The target was a GreA/GreB domain protein of the transcription elongation factor family. Its binding site combined exposed hydrophobic side chains from strands, short helices and loops with several charged neighbours.

Target sequence: METKSLSLSKSDFKLLKEHLEKSNMSAYNKEKLQAELKAATIYTEEELPSDVVCLKSEARIANVKTGKEFTFKLVMPEEANIKAQKVSVFAPIGIALFGYRTGDSINWEMPDGIQEFKILEVNRL

Starting minibinder, 67 residues: GMTKEEFKKELERYQKKYPKNFESEDAQYALKSIYELIDEAKSDDEVQELFELFEKQFPLIFGRPRN

The two are predicted to dock like this:
């Protein structure tokens, strides 16, 4: 099991932990998120680096192979709206990026195959 | 343009074709917000534009992590 090094504010850590406890995700995904939360570096709101993907941030990511970019704001589920480029922090892409920083990458399974996406920029809103 | 009924039928087709991508509570919340936008649309042209956005963003928003 690979464990990534997350950077989380205290409030974001609590948010993810509570989601993990009440969500119906698979045993595998639950174990992976538990390990990631256990290994996370926890910051105060003031100390959280400005390039960390977090609630109320805007992330710009790019497909490494094609260069195609996507920009979206991470919001609570009730605020999700594709016309406004608002994605729930608990949507699959939101969970995958949460706590990552500019320069980090993920492997993402799309219907047409696995693609690598790199975080280019994060703006705290 | 596209009618609201046509887009909703396409969403049902996507859910049947990619059931794992929609099974989580979080994916269902994202899907619900799309249904709400469909209902709010004022014209078939607006529905068509929303459908094109959905098709463009579906693989990313409803994709799955791989490692």
């Amino acid at each position: 099991m690979e464990t990534k090094s997350l950077s989380l504010s205290k409030s974001d850590f609590k948010l993810l932990k509570e989601h993990l406890e009440k969500s119906n995700m698979s045993a595998y995904n639950k174990e992976k998120l538990q390990a990631e939360l256990k290994a996370a570096t926890i910051y105060t709101e003031e100390e959280l680096p400005s390039d960390v993907v977090c609630l109320k941030s805007e992330a710009r990511i790019a497909n490494v192979k094609t260069g195609k970019e996507f920009t979206f704001k991470l919001v609570m589920p009730e605020e999700a709206n594709i016309k406004a480029q608002k994605v729930s922090v608990f949507a699959p892409i939101g969970i995958a990026l949460f706590g990552y920083r500019t320069g980090d990458s993920i492997n993402w399974e799309m219907p047409d195959g696995i693609q690598e996406f790199k975080i280019l920029e994060v703006n705290r809103l | 343009g596209m009618t609201k009924e046509e887009f909703k039928k396409e969403l049902e087709r996507y859910q049947k074709k990619y059931p794992k991508n929609f099974e989580s509570e979080d994916a269902q919340y994202a899907l619900k917000s799309i249904y709400e936008l469909i209902d709010e649309a004022k014209s078939d042209d607006e529905v068509q534009e929303l459908f094109e956005l959905f098709e463009k963003q579906f693989p990313l928003i409803f994709g799955r992590p791989r490692n």

Binder helix 3 lay against target P77, I82 and F90, helix 4 reached from target K83 to F70, and the tail ran beside target E109. All structures and binding outcomes here were computed rather than measured, and experiments might differ.

## Round 1: L37G+L53F

Binder L37, in helix 3, rested on target N81 and K83, while L53, in helix 4, grazed target I82 and K83. At first pass, L37G+L53F was predicted to hurt binding and was dropped. No reliable pose emerged. Glycine may have cost packing and helix stability, but the two substitutions were not separated.

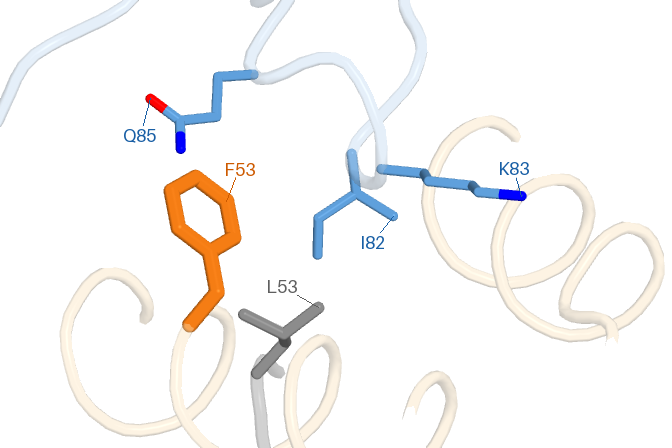
L53F beside target I82, K83 and Q85, with the old side chain gray, the new one orange and target residues blue. Only one of the repeated predictions is pictured each time, with dashes for its possible hydrogen bonds; the text counts only contacts that most of the models share.

## Round 2: F54A+F58E

In binder helix 4, F54 lightly touched target I82, and F58 brushed target P111. The predicted effect of F54A+F58E, judged against the running best, was a large reduction in binding. The pose became uncertain, and the pair was discarded. Such marginal contacts explained little, so the rings may have supported the binder's own fold.

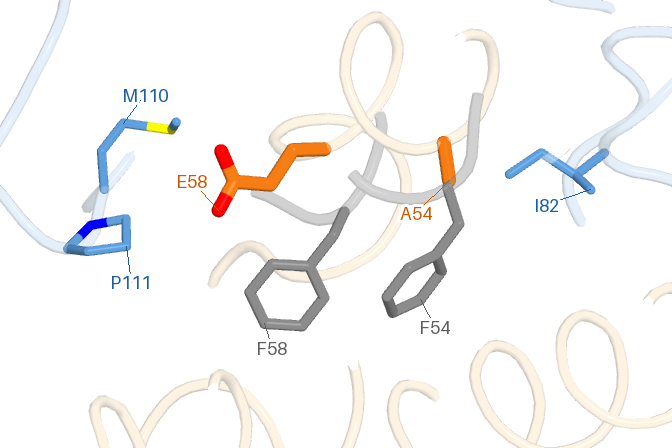
F54A+F58E with target I82, M110 and P111.

## Round 3: D26T+L37Y

Binder D26, in helix 3, hydrogen-bonded to target H19 and lay against target F90, while L37 met target N81 and K83. With D26T+L37Y, modelled binding weakened, and the starting design stayed. No dependable pose showed whether a lost hydrogen bond or the bulkier tyrosine was responsible.

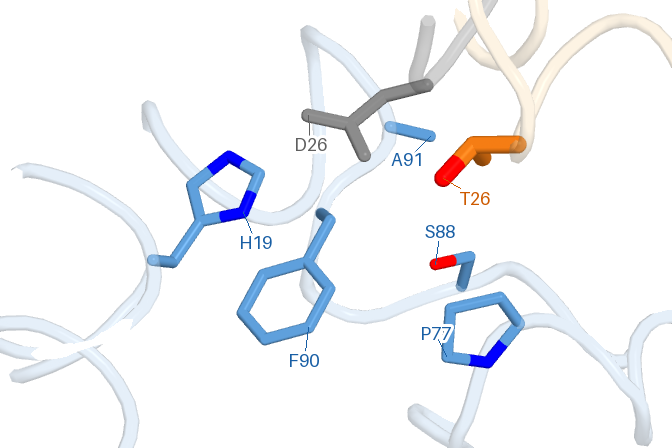
D26T among target H19, P77, S88, F90 and A91.

## Round 4: I34N+E46T

Binder I34, in helix 3, leaned on target I82, and E46, in helix 4, formed a salt bridge with target K83. As for I34N+E46T, predicted binding suffered greatly, and neither substitution was kept. The binder could not be placed reliably. Removing a hydrophobic contact, a charge pair or both may have been the cause.

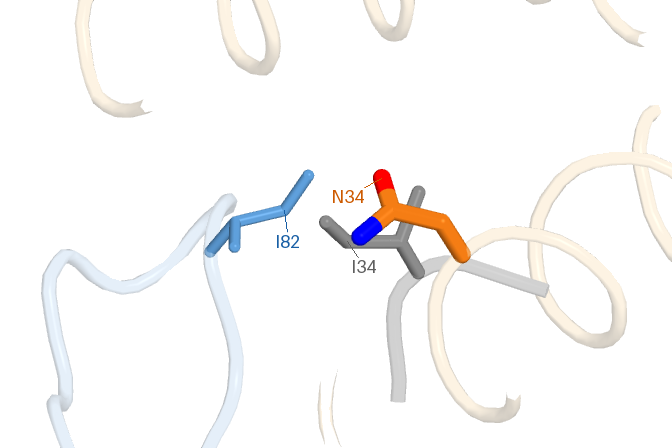
I34N beside target I82.

## Round 5: R64S

Binder R64, in the tail, held target E109 through packing, a salt bridge and a hydrogen bond between backbones. In the prediction, R64S seemed to help binding greatly, and it entered the running best. Serine still lay against target E109, and binder L60 gained contact with target W108. The salt bridge was evidently dispensable, and removing the long, charged side chain perhaps let the neighbouring segment settle better.

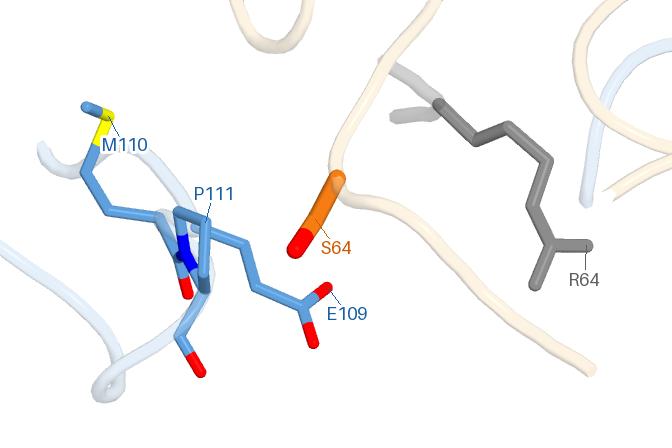
R64S near target E109, M110 and P111, with the old binder laid onto the new pose.

## Round 6: D26F

Binder D26 now rested against target P77 and F90. The computed effect of D26F was a large loss of binding, so aspartate stayed. The ring kept both neighbours and reached target H19. Elsewhere, binder Y18 met target P111, binder S64 gained a backbone hydrogen bond with target E109, and binder L60 exchanged target W108 for F72. Despite the added contacts, the bulky ring may have shifted the binder into a poorer fit.

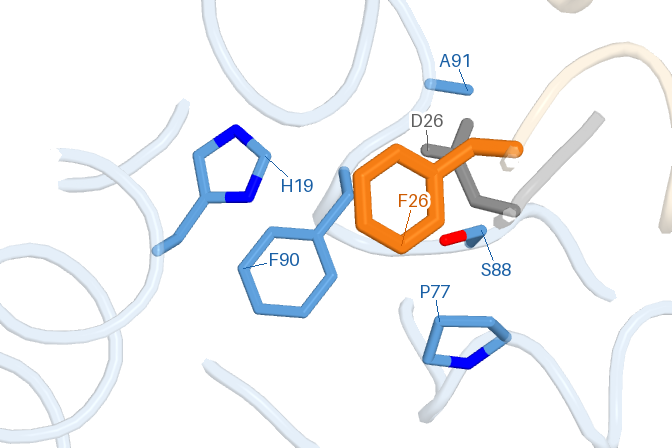
D26F among target H19, P77, S88, F90 and A91.

## Round 7: R66A

Binder R66, in the tail, had no persistent target contact in the running best. With R66A, predicted binding held steady, and the substitution was not adopted. Alanine found no partner either, suggesting that this side chain contributed little at that stage.

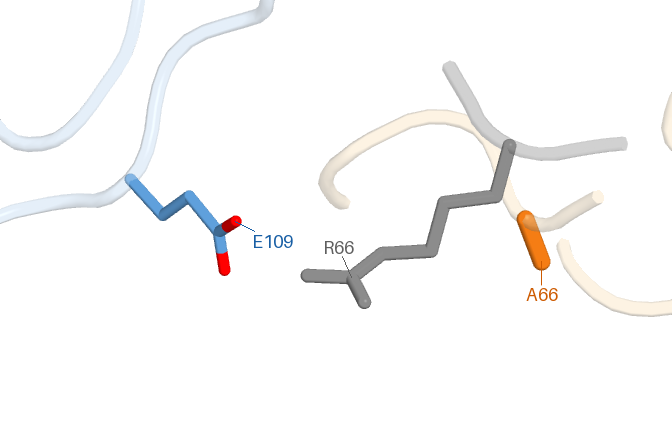
R66A near target E109.

## Round 8: K56R+Q57F

In binder helix 4, K56 lay against target K68 and F70, while Q57 skimmed target I82 and V87. In the case of K56R+Q57F, modelled binding improved, and both were carried forward. Arginine stayed on target F70 and hydrogen-bonded to the backbone of target E69. Phenylalanine covered target F70, F72 and V87, although binder L60 lost target W108. The gain could have come from burying hydrophobic surface, from the new hydrogen bond or from both.

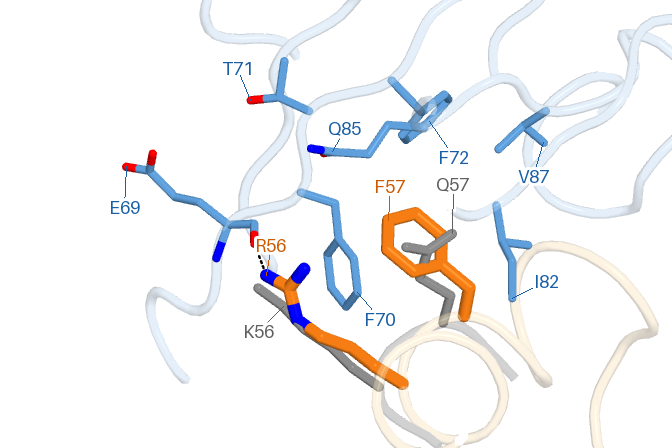
K56R+Q57F with target E69, F70, F72, I82 and V87.

## Round 9: Y29R+R56G

Binder Y29, in helix 3, sat on target P77 and E78, while R56 engaged target F70 and the E69 backbone. The prediction for Y29R+R56G pointed to much weaker binding, and the pair was rejected. No trustworthy pose remained. Losing an aromatic ring against proline and putting flexible glycine in a helix were both plausible costs.

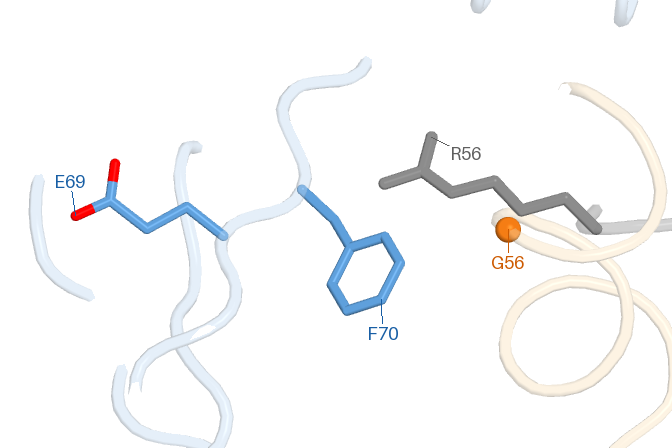
R56G beside target E69 and F70.

## Round 10: S64I

Binder S64 now only grazed target M110. Judged against the running best, the predicted effect of S64I was neutral, and serine stayed. Isoleucine made fuller contact with target E109 and M110, which suggested that extra packing here was tolerated but worth little.

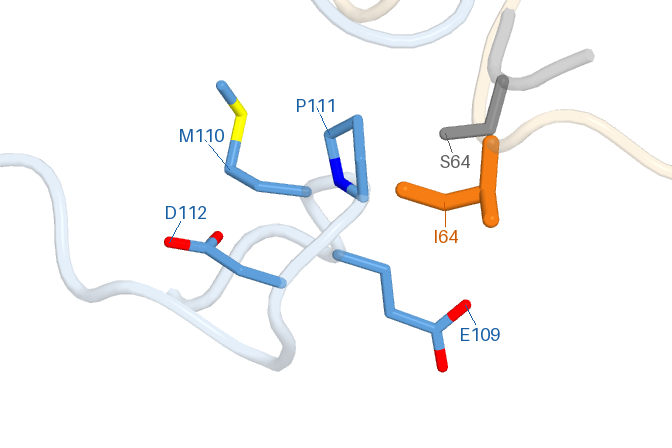
S64I alongside target E109, M110, P111 and D112.

## Round 11: K20Y+I34Y

Binder K20, in helix 2, had no lasting target contact, whereas I34 touched target I82. With K20Y+I34Y, computed binding weakened sharply, and neither was retained. Binder Y20 found no partner, and Y34 stayed on target I82. Binder F57 and I61 also reached that residue, while L53 left it and L37 lost target N81. Crowding by the larger Y34 was a possible cause, though K20Y might have affected the fold.

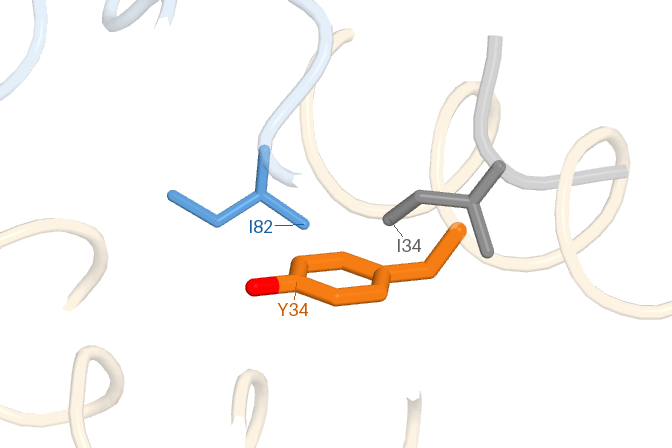
I34Y beside target I82.

## Round 12: P59L+S64M

Binder P59, in helix 4, rested on target M110, which binder S64 only brushed. As for P59L+S64M, predicted binding was essentially unaffected, and the running best stood. Both new side chains reached target M110 and P111, and methionine also met target E109. Added hydrophobic contact with this loop again seemed to offer no net benefit.

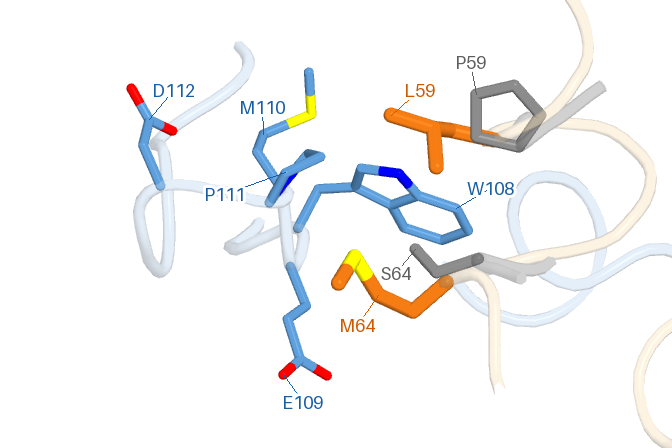
P59L+S64M with target W108, E109, M110, P111 and D112.

## Round 13: L37K+F54L

Binder L37 lay across target N81 and K83, and F54 made glancing contact with target I82. In the model, L37K+F54L appeared to hurt binding severely and was set aside. Lysine kept only target N81, while leucine still grazed target I82. Binder I34 lost target I82 as binder F57 and I61 gained it, with F57 also reaching target Q85. Repulsion between the new lysine and target K83 was plausible, as was a structural cost from losing binder F54.

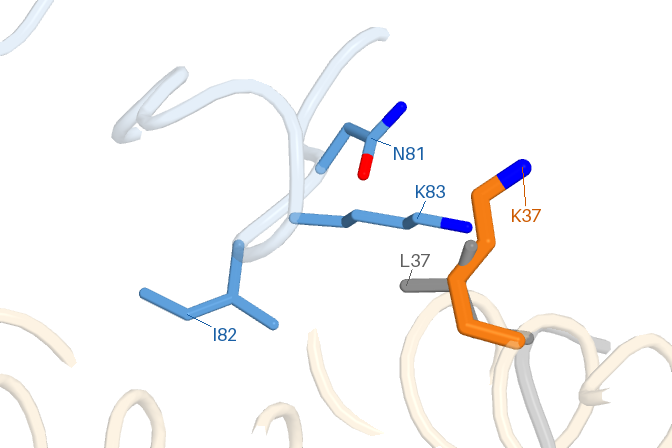
L37K beside target N81, I82 and K83.

## Round 14: F57V+S64F

Binder F57 covered target F70, F72 and V87, while S64 skimmed target M110. The expected effect of F57V+S64F was a reduction in binding, so the pair was dropped. Valine touched only target I82, and binder F64 met target M110 and P111. Since position 64 had tolerated other hydrophobic residues, the missing ring at 57 was the likelier cause.

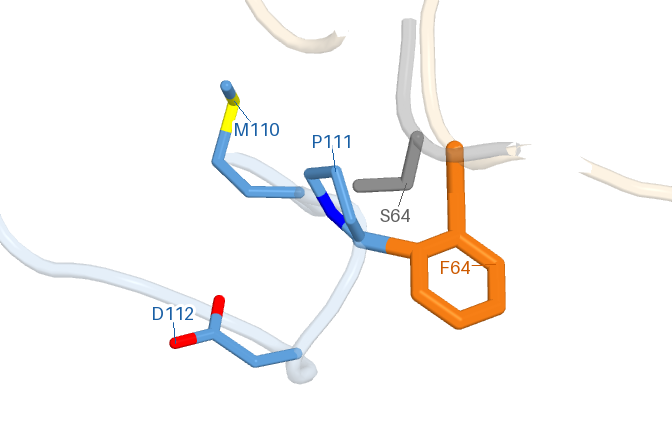
S64F alongside target M110, P111 and D112.

## Round 15: D26S+I34T

Binder D26 sat against target P77 and F90, and I34 against target I82. With D26S+I34T, predicted binding improved, and both joined the running best. Serine kept target F90 and hydrogen-bonded to target S88 and the A91 backbone, while threonine had no stable target contact. Binder F57 and I61 gained target I82 as binder L53 lost it, and binder R66 formed a salt bridge with target E109. A small hydroxyl probably suited the polar groups around position 26, although neither substitution was tested alone.

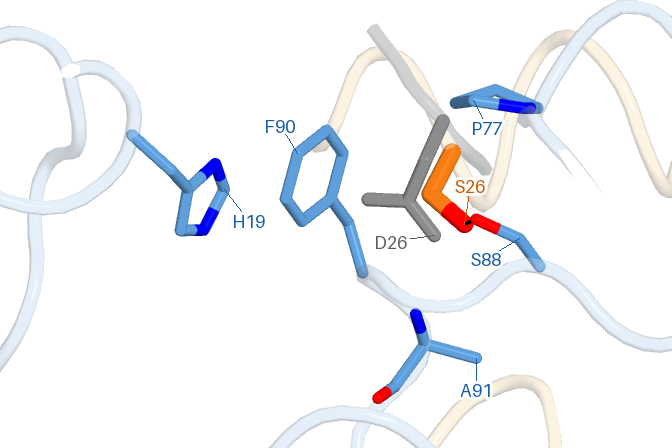
D26S among target H19, P77, S88, F90 and A91.

## Round 16: Y29R+F57L

Binder Y29 rested on target P77 and E78, and F57 on target F70 and I82. In the case of Y29R+F57L, modelled binding suffered heavily, and the running best was unchanged. Arginine kept tyrosine's partners, but leucine lost target F70. Binder S26 also lost its bond to target A91, and binder I61 left target I82. Either ring may have helped seat the helices, since every pair that removed one had fared worse.

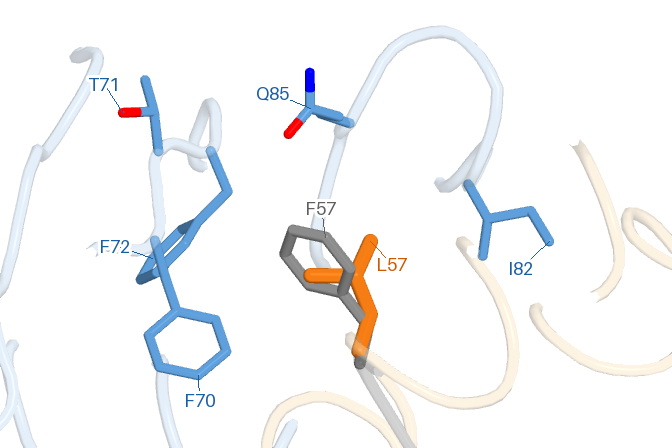
F57L with target F70, T71, F72, I82 and Q85.

## The resulting design

The best design came from round 15 and carried D26S+I34T+K56R+Q57F+R64S. It was predicted to bind far better than the start, with a confidently modelled interface.

Final sequence: GMTKEEFKKELERYQKKYPKNFESESAQYALKSTYELIDEAKSDDEVQELFELFERFFPLIFGSPRN

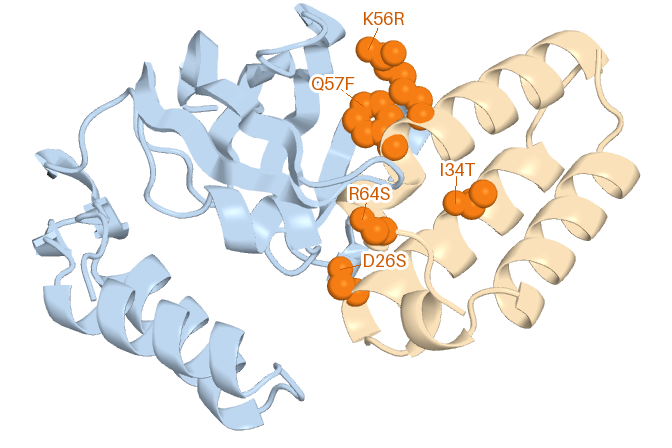
The whole final complex, with the target pale blue, the binder pale orange and side chains that differ from the start as orange spheres.

The predictions favored a hydrophobic centre, with an aromatic residue at binder position 57 beside L60 and I61, together covering target F70, I82, V87 and I93. Around it, they favored serine at binder position 26, tyrosine at 29 and arginine at 56, with leucine at 37 and glutamate at 46 flanking target K83. Most of these preferences rested on paired substitutions, and binder L60 and I61 were never varied. The clearest single gain came from replacing arginine with serine at binder position 64, where larger hydrophobic residues brought no further benefit.

The binder changes to avoid, by the same predictions, were bulky rings at 26 and probably 34, and glycine or lysine at 37. Pairs that removed the aromatic residues at 29, 54, 57 or 58 also fared worse, even where those rings scarcely met the target.